# Side-chain replacements in a minibinder against a peptidase

The target is a peptidase, or possibly one domain of it: MPFGKDGPRVLAAIETVWEVLQESHPELPDVYVIVDRAGARHALAWPENLEPDMRPELPIHQDAIRAGARSTLEAILHVATHALCHVRGISETSNRGMRHNKHFRAVAEELGMKWPEGEPPHPTKGFSPVPLTPEAVNGYGPPAHCPGPLPGRGGPGRGGARRPGGGGQGQVRVSDHPSV

The starting minibinder is: MKTIKELYGEELKEAFKELENDPKFKDLIDFDEEDFFLMLEAGTFEEYVKTVLGGISPAIDKALKLWKKWKKENQ

A model of the two together, with the target as the first chain:
């Protein structure tokens, strides 16, 4: 299990954030959270024919989780932005899914992210990554139960050895992918 | 210090309109005029041309020439 005893807690925390997103955006589907070890998945895995009882996979990169709650929330909201664009029929990327356009930015800002004033888009990625606002951090309650280096959350082992985290608050590299 | 928009804004607006409507690139132009000026001032438009557009046009050539002129004037 990639996060030892904390794996179920991490998945539950991510599901909780998604449920908060669904409260404000009920058009978002229920999802099945997975830990993406390869880092190539930044959108829901949509089935060809979404039935009401189906749950697309929500991939969250393991490095985002290891970097801590803020990086995990950024990853969740990035995927949520793509998902909202998908369900609304908005074309949010170009260049085979690598470049995030102004529509991606607008939907990301709807979810509580904010592209900095006066900041140009990245030449190849466009408007990505879109930073979190303090309001979003407080409003979604970042998955504070997602461990990075959170040894006290390593399970029931009181006073025992703590599982070392993936280091400090390192940056999580979230690569764009060809999904629309 | 004057911005590129203050010095060359009208010519650049015309270039952007031409670029936006160029059938070779219009499906790739997914930002607005204000973003175009920000990209020029930041020096990132040239990389966008190389890595995303993969080509040149009279509008791109004009924008890059004005950008280089503006940079030289602000050294």
């Amino acid at each position: 299990m990639p996060f030892g005893k904390d794996g179920p807690r991490v998945l539950a925390a991510i599901e909780t954030v998604w449920e908060v997103l669904q409260e404000s955006h009920p058009e978002l589907p229920d999802v099945y959270v997975i830990v993406d070890r390869a880092g190539a998945r930044h959108a829901l895995a949509w089935p060809e024919n979404l039935e009401p009882d189906m749950r697309p996979e929500l991939p969250i990169h393991q490095d985002a989780i290891r970097a801590g709650a803020r990086s995990t929330l950024e990853a969740i909201l990035h995927v949520a932005t793509h998902a909202l664009c998908h369900v609304r029929g908005i074309s949010e990327t170009s260049n085979r899914g690598m470049r995030h356009n102004k529509h991606f930015r607008a939907v990301a800002e709807e979810l509580g992210m904010k592209w900095p004033e006066g900041e140009p888009p990245h030449p190849t990625k466009g408007f990505s990554p879109v930073p979190l606002t303090p309001e979003a951090v407080n409003g979604y309650g970042p998955p504070a139960h997602c461990p990075g280096p959170l040894p006290g959350r390593g399970g029931p082992g009181r006073g025992g050895a703590r599982r070392p985290g993936g280091g400090g608050q390192g940056q999580v590299r979230v690569s764009d992918h060809p999904s629309v | 210090m004057k911005t590129i928009k203050e010095l060359y804004g009208e010519e650049l607006k015309e270039a952007f309109k031409e670029l936006e409507n160029d059938p070779k690139f219009k499906d790739l132009i997914d930002f607005d005029e204000e973003d175009f000026f920000l990209m020029l001032e930041a020096g990132t438009f040239e990389e966008y041309v190389k890595t995303v557009l993969g080509g040149i046009s009279p509008a791109i050539d004009k924008a890059l020439k004005l950008w280089k002129k503006w940079k030289k004037e602000n050294q």

Every structure and binding outcome described here comes from computation, and nothing has been measured.

## Design 1: Asp27Leu, Thr44Ala, Glu47Asp

Binder Asp27, in a loop, grazes target Ser94, while Thr44 and Glu47, in the binder's third helix, rest against target Pro123. The predicted effect of replacing all three is to weaken binding. No reliable pose emerges. Shortening both helix side chains may uncover the proline, though Leu27 could also contribute.

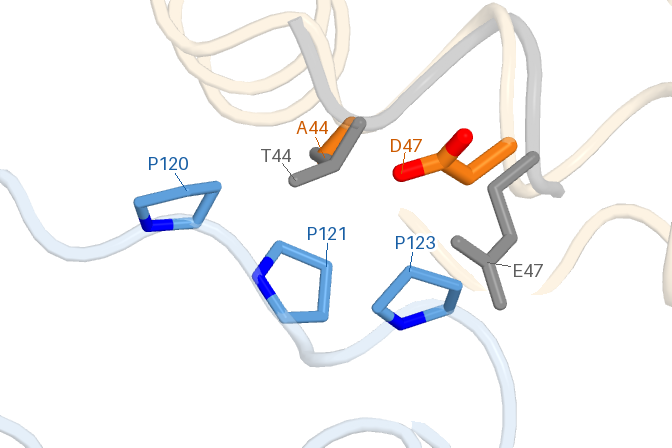
Thr44Ala and Glu47Asp near target Pro120, Pro121 and Pro123, with old side chains gray, new ones orange and target residues blue. The close-ups each come from a single predicted structure, whose polar contacts are dashed; a bond that most other predictions lack is treated as absent in the text.

## Design 2: Met39Asp

Met39, in the binder's second helix, lies against target Pro121. Carrying Met39Asp, the binder is predicted to bind less well than the running best, still the starting sequence. Its placement is uncertain, but a short, charged carboxylate is probably a poor partner for a nonpolar proline ring.

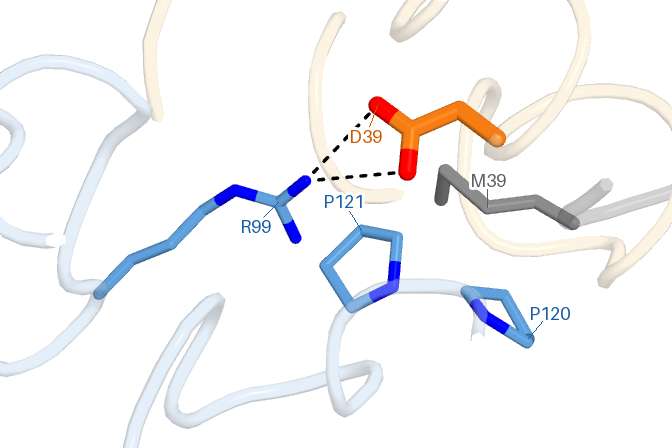
Met39Asp with target Arg99, Pro120 and Pro121.

## Design 3: Leu38Met

Leu38, also in the binder's second helix, covers target Gly118 and Pro120. The binder with Leu38Met is predicted to underperform the running best, and lacks a dependable pose. Both side chains are hydrophobic, so leucine's branched shape may be what suits this patch.

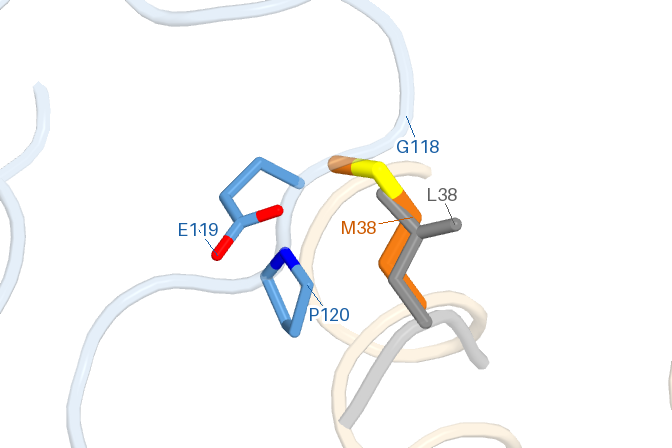
Leu38Met beside target Gly118, Glu119 and Pro120.

## Design 4: Phe31Pro, Asp35Tyr, Met39Ile

Binder Phe31, in a loop, brushes target Arg99 and Lys102. In the binder's second helix, Asp35 forms a salt bridge with target Arg105 and touches target Phe127, while Met39 meets target Pro121. These replacements are predicted to reduce affinity. The pose is unresolved; tyrosine cannot keep the salt bridge, and proline may constrain the loop.

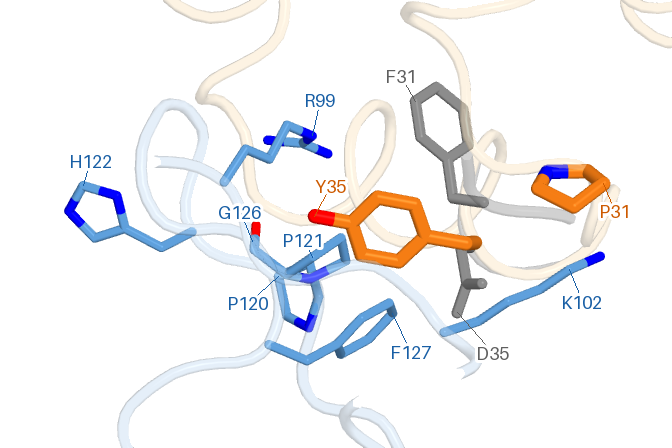
Asp35Tyr and Phe31Pro, overlaid on the earlier pose, near target Arg99, Lys102, Pro121 and Phe127.

## Design 5: Met39Phe, Val52Glu

Binder Met39 contacts target Pro121, and Val52, in the binder's third helix, contacts target Arg99 and Thr124. Together the replacements are expected to weaken binding. No convincing complex shows why. Glutamate might pair with arginine, but it sacrifices valine's nonpolar packing, and phenylalanine is more rigid than methionine.

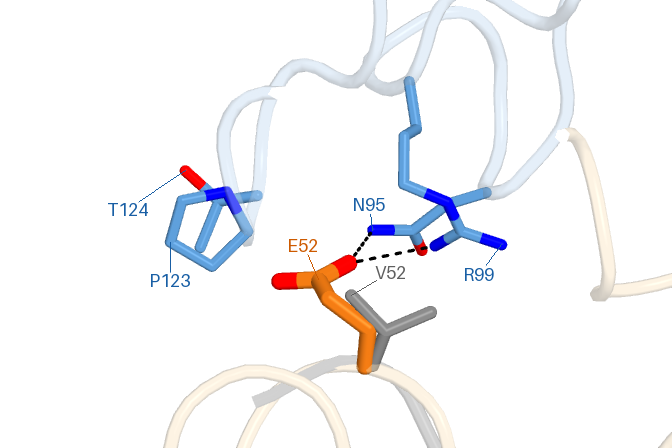
Val52Glu among target Asn95, Arg99, Pro123 and Thr124.

## Design 6: Tyr48Ile

Tyr48, in the binder's third helix, packs against target Arg99 and Pro123. With Tyr48Ile, modelled binding is impaired relative to the running best. The new contacts cannot be trusted, but the shorter, branched isoleucine may fail to span the two target residues.

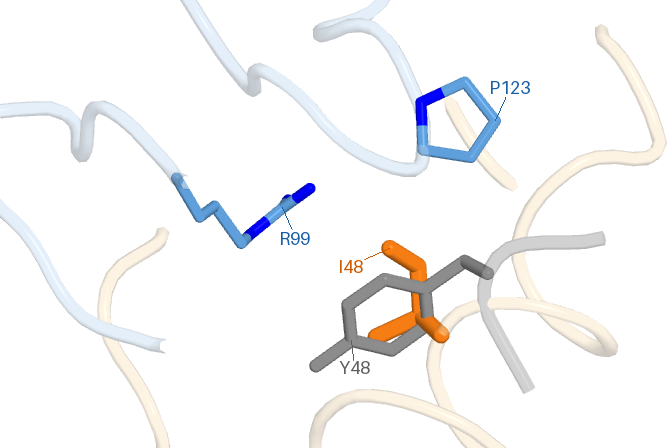
Tyr48Ile with target Arg99 and Pro123.

## Design 7: Asp30Tyr, Asp35Tyr, Met39Phe

Binder loop residue Asp30 hydrogen-bonds to target Ser94, forms a salt bridge with target Arg99, touches target Asn101 and shares a backbone hydrogen bond with target Lys102. Binder Asp35 pairs with target Arg105, and Met39 meets target Pro121. The triple variant is predicted to fall short of the running best, with no settled pose. Trading both salt bridges for bulky rings is a plausible cause.

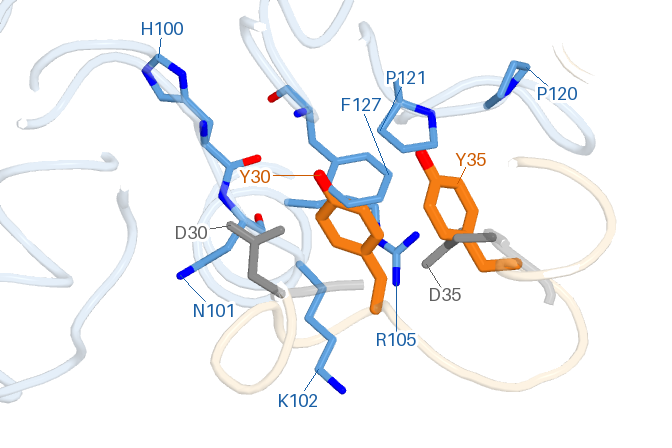
Asp30Tyr and Asp35Tyr, overlaid on the earlier pose, near target Asn101, Lys102, Arg105 and Phe127.

## Design 8: Asp35Thr, Tyr48Phe, Thr51Glu

Binder Asp35 pairs with target Arg105, Tyr48 contacts target Arg99 and Pro123, and Thr51, in the binder's third helix, touches target Thr124. The combination is computed to lower affinity, and its pose is uncertain. Losing the charge at position 35 may matter, but the three effects cannot be separated.

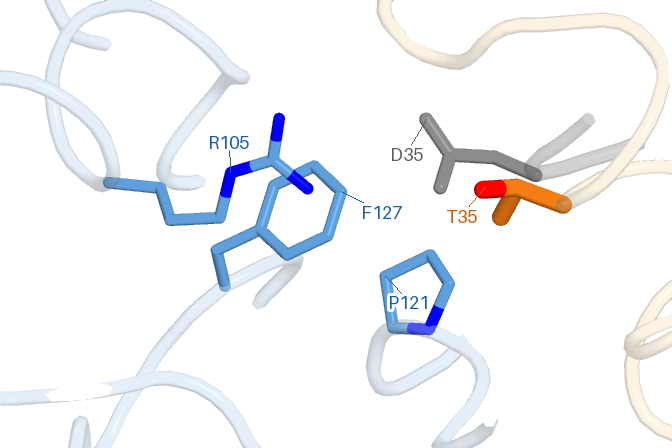
Asp35Thr near target Arg105, Pro121 and Phe127.

## Design 9: Asp32Leu, Met39Tyr, Tyr48Trp

Binder loop residue Asp32 skims target Lys102, Met39 rests on target Pro121, and Tyr48 on target Arg99 and Pro123. The predicted result of these replacements is weaker binding. No credible pose is found; two enlarged side chains could crowd the target's proline-rich loop.

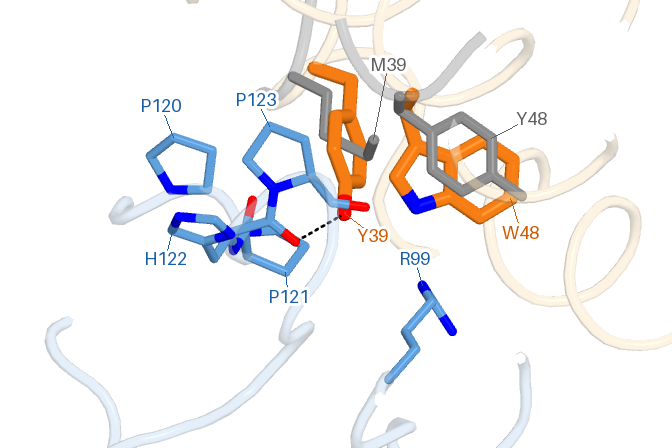
Met39Tyr and Tyr48Trp near target Arg99, Pro120, Pro121 and Pro123.

## Design 10: Asp30His, Leu38Tyr

Binder Asp30 makes polar contacts with target Ser94, Arg99 and Lys102, while Leu38 covers target Gly118 and Pro120. Carrying both replacements, the binder has poorer predicted binding than the running best and no clear placement. Histidine lacks the negative charge, and tyrosine may fit leucine's site badly.

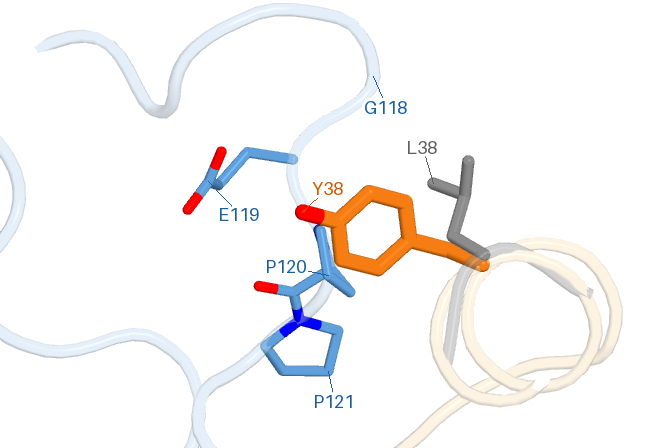
Leu38Tyr, overlaid on the earlier pose, beside target Gly118, Glu119, Pro120 and Pro121.

## Design 11: Thr44Val, Glu47Asp

Binder Thr44 and Glu47 both touch target Pro123. The binder with this pair of replacements is predicted to trail the running best, and its pose is doubtful. Valine preserves threonine's size, which casts suspicion on the shortened Asp47, shared with design 1, although neither replacement is tested alone.

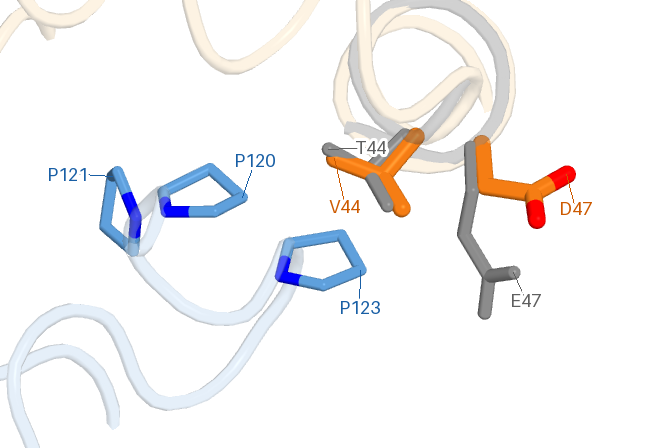
Glu47Asp and Thr44Val, overlaid on the earlier pose, near target Pro120, Pro121 and Pro123.

## Design 12: Asp30Leu, Glu47Val, Tyr48Met

Binder Asp30 bonds with target Ser94, Arg99 and Lys102, Glu47 touches target Pro123, and Tyr48 touches target Arg99 and Pro123. These replacements are predicted to be roughly neutral for affinity, and the running best stays. Without a reliable pose, contacts cannot explain this, but it cautions against treating Asp30 or a ring at position 48 as indispensable.

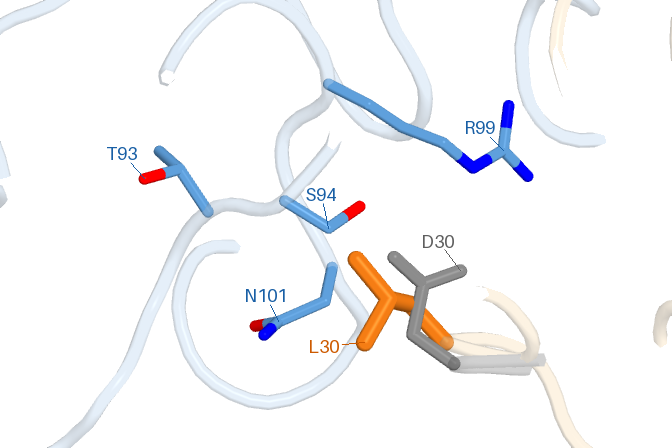
Asp30Leu, overlaid on the earlier pose, near target Thr93, Ser94, Arg99 and Asn101.

## Design 13: Leu38Tyr, Thr44Leu

Binder Leu38 lies on target Gly118 and Pro120, and Thr44 on target Pro123. Enlarging both is expected to weaken binding. The model gives no firm pose. As in design 10, tyrosine may be the wrong shape for position 38, though Leu44 could share the blame.

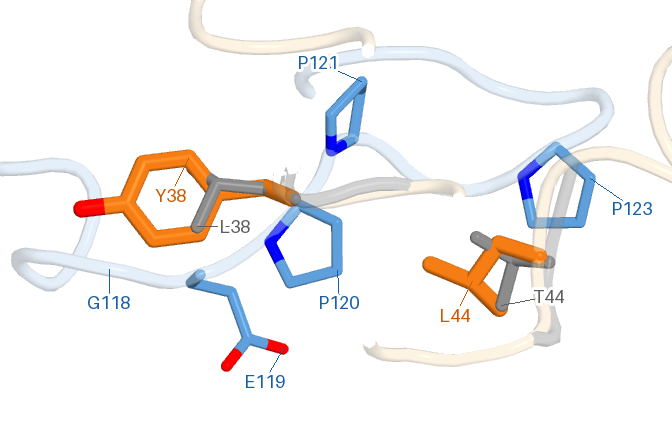
Leu38Tyr and Thr44Leu, overlaid on the earlier pose, along target Gly118, Pro120, Pro121 and Pro123.

## Design 14: Ile56Glu, Leu66Ala

Binder Ile56, in a loop, and Leu66, in the fourth helix, make no lasting contact with the target. Carrying both replacements, the binder improves in predicted binding and becomes the running best. Neither new residue steadily touches the target, so any benefit is presumably indirect, perhaps through the binder's own fold.

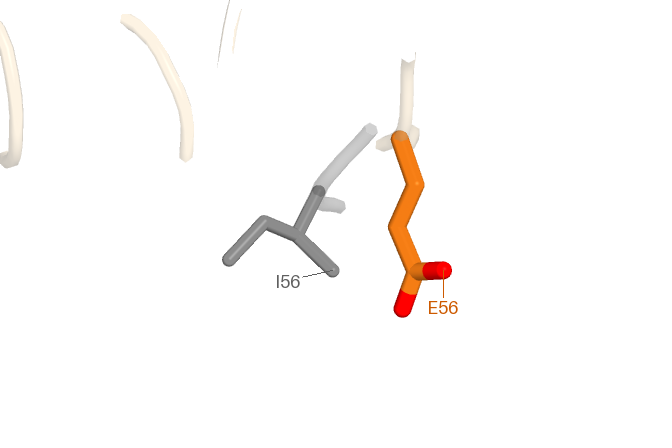
Ile56Glu, with no target residue close enough to draw.

## Design 15: Tyr48Phe

In the new running best, binder Tyr48 packs against target Arg99. The binder with Tyr48Phe is predicted to outbind it by a wide margin, and takes its place. Phe48 contacts both target Arg99 and Pro123, while binder Leu28 gains contact with target Asn95.

Removing the hydroxyl probably lets the ring settle without a polar group to accommodate, while retaining the reach that isoleucine lacks. In design 8, the accompanying replacements or the different background may have masked this benefit.

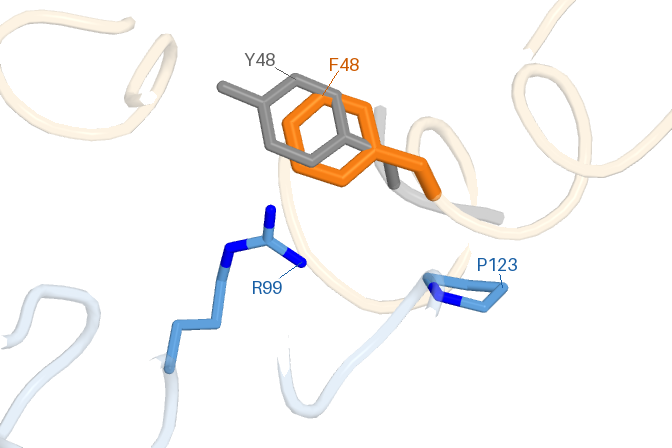
Tyr48Phe with target Arg99 and Pro123.

## Design 16: Phe31Asp

Binder Phe31 now packs against target Phe127. Phe31Asp is predicted to reduce affinity. Asp31 only brushes target Lys102, and three other contacts vanish: binder Asp30's backbone bond to target Lys102, binder Asp35's salt bridge to target Arg105, and binder Leu38's packing on target Gly118.

Binder Asp30 gains a hydrogen bond to target Asn101, and binder Ala42 packs on target Pro120, evidently without compensating. The aromatic pair probably helps hold the surrounding interface in register.

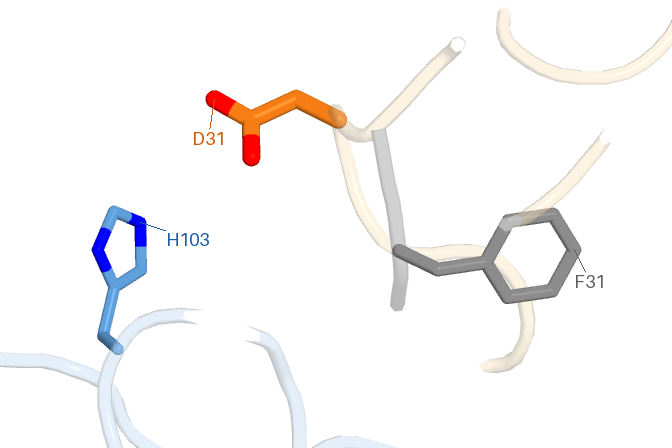
Phe31Asp near target His103, with the old binder overlaid on the new pose.

## Design 17: Thr51Lys, Trp67His, Lys68Asn

Binder Thr51 touches target Thr124, while Trp67 and Lys68, in the binder's fourth helix, have no persistent target contact. The predicted effect of these replacements is stronger binding, and all three are carried forward. Lys51 still packs on target Thr124, perhaps through its hydrocarbon stem, and His67 and Asn68 make no steady contact. The contacts do not explain the gain or single out one replacement.

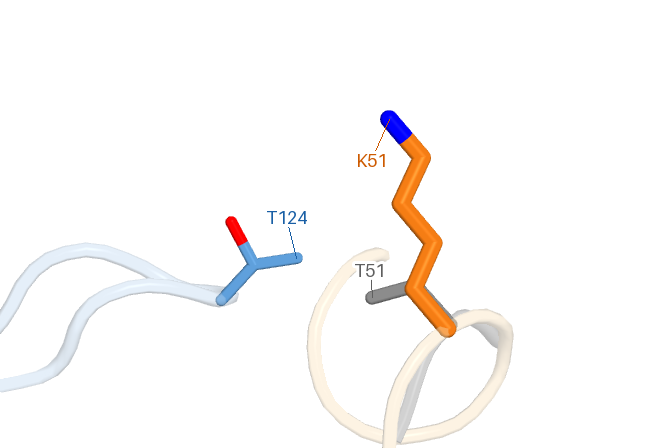
Thr51Lys beside target Thr124.

## Design 18: Ala42Tyr

Ala42, in the binder's second helix, only just reaches target Pro120. With Ala42Tyr, predicted binding is poorer than that of the running best. Yet Tyr42 packs on that proline and hydrogen-bonds to the backbone of target Gly118. These added contacts do not account for the loss; the large ring may carry a cost in strain or displaced water.

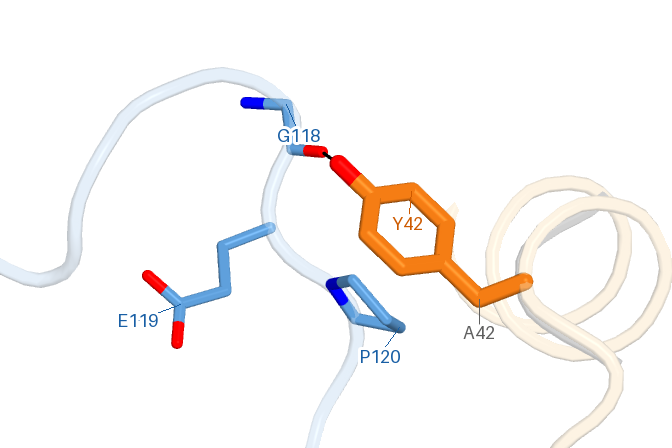
Ala42Tyr beside target Gly118, Glu119 and Pro120.

## The final design

Design 17 is the best overall, with a confidently modelled interface and far better predicted binding than the start. It carries Tyr48Phe, Thr51Lys, Ile56Glu, Leu66Ala, Trp67His and Lys68Asn.

Its sequence is: MKTIKELYGEELKEAFKELENDPKFKDLIDFDEEDFFLMLEAGTFEEFVKKVLGGESPAIDKALKAHNKWKKENQ

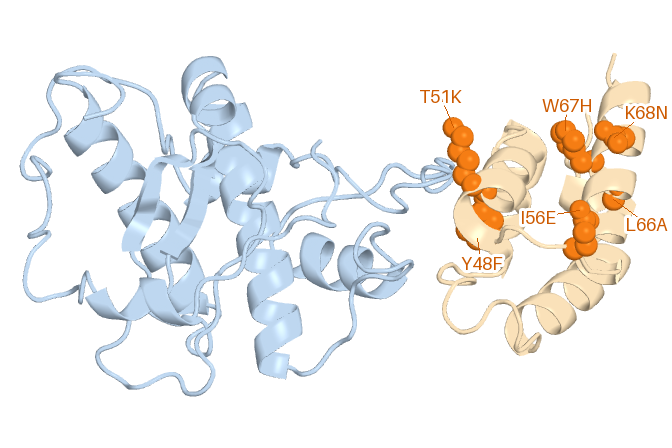
The final complex, with the target pale blue, the binder pale orange and side chains that differ from the start shown as orange spheres.

## What the target wants from a binder

The predictions favor closely fitted nonpolar packing along the target's loops. The clearest preference is phenylalanine at binder position 48, against target Arg99 and Pro123. Binder Leu38 and Met39 cover the target's Gly118, Pro120 and Pro121, and binder Phe31 meets target Phe127. With less direct evidence, binder Thr44 and Glu47 suit target Pro123, and binder Lys51 and Val52 suit target Thr124.

Acidic side chains supply the polar contacts: binder Asp35 with target Arg105, and binder Asp30 with target Ser94 and Arg99. Every design replacing Asp35 fares worse in prediction, though always alongside other changes, whereas one combination tolerates losing Asp30.

The predictions argue against aspartate at binder positions 31 and 39, methionine at 38, isoleucine at 48 and tyrosine at 42. They favor preserving shape and fit over adding bulk, and suggest that positions outside the interface are also worth varying.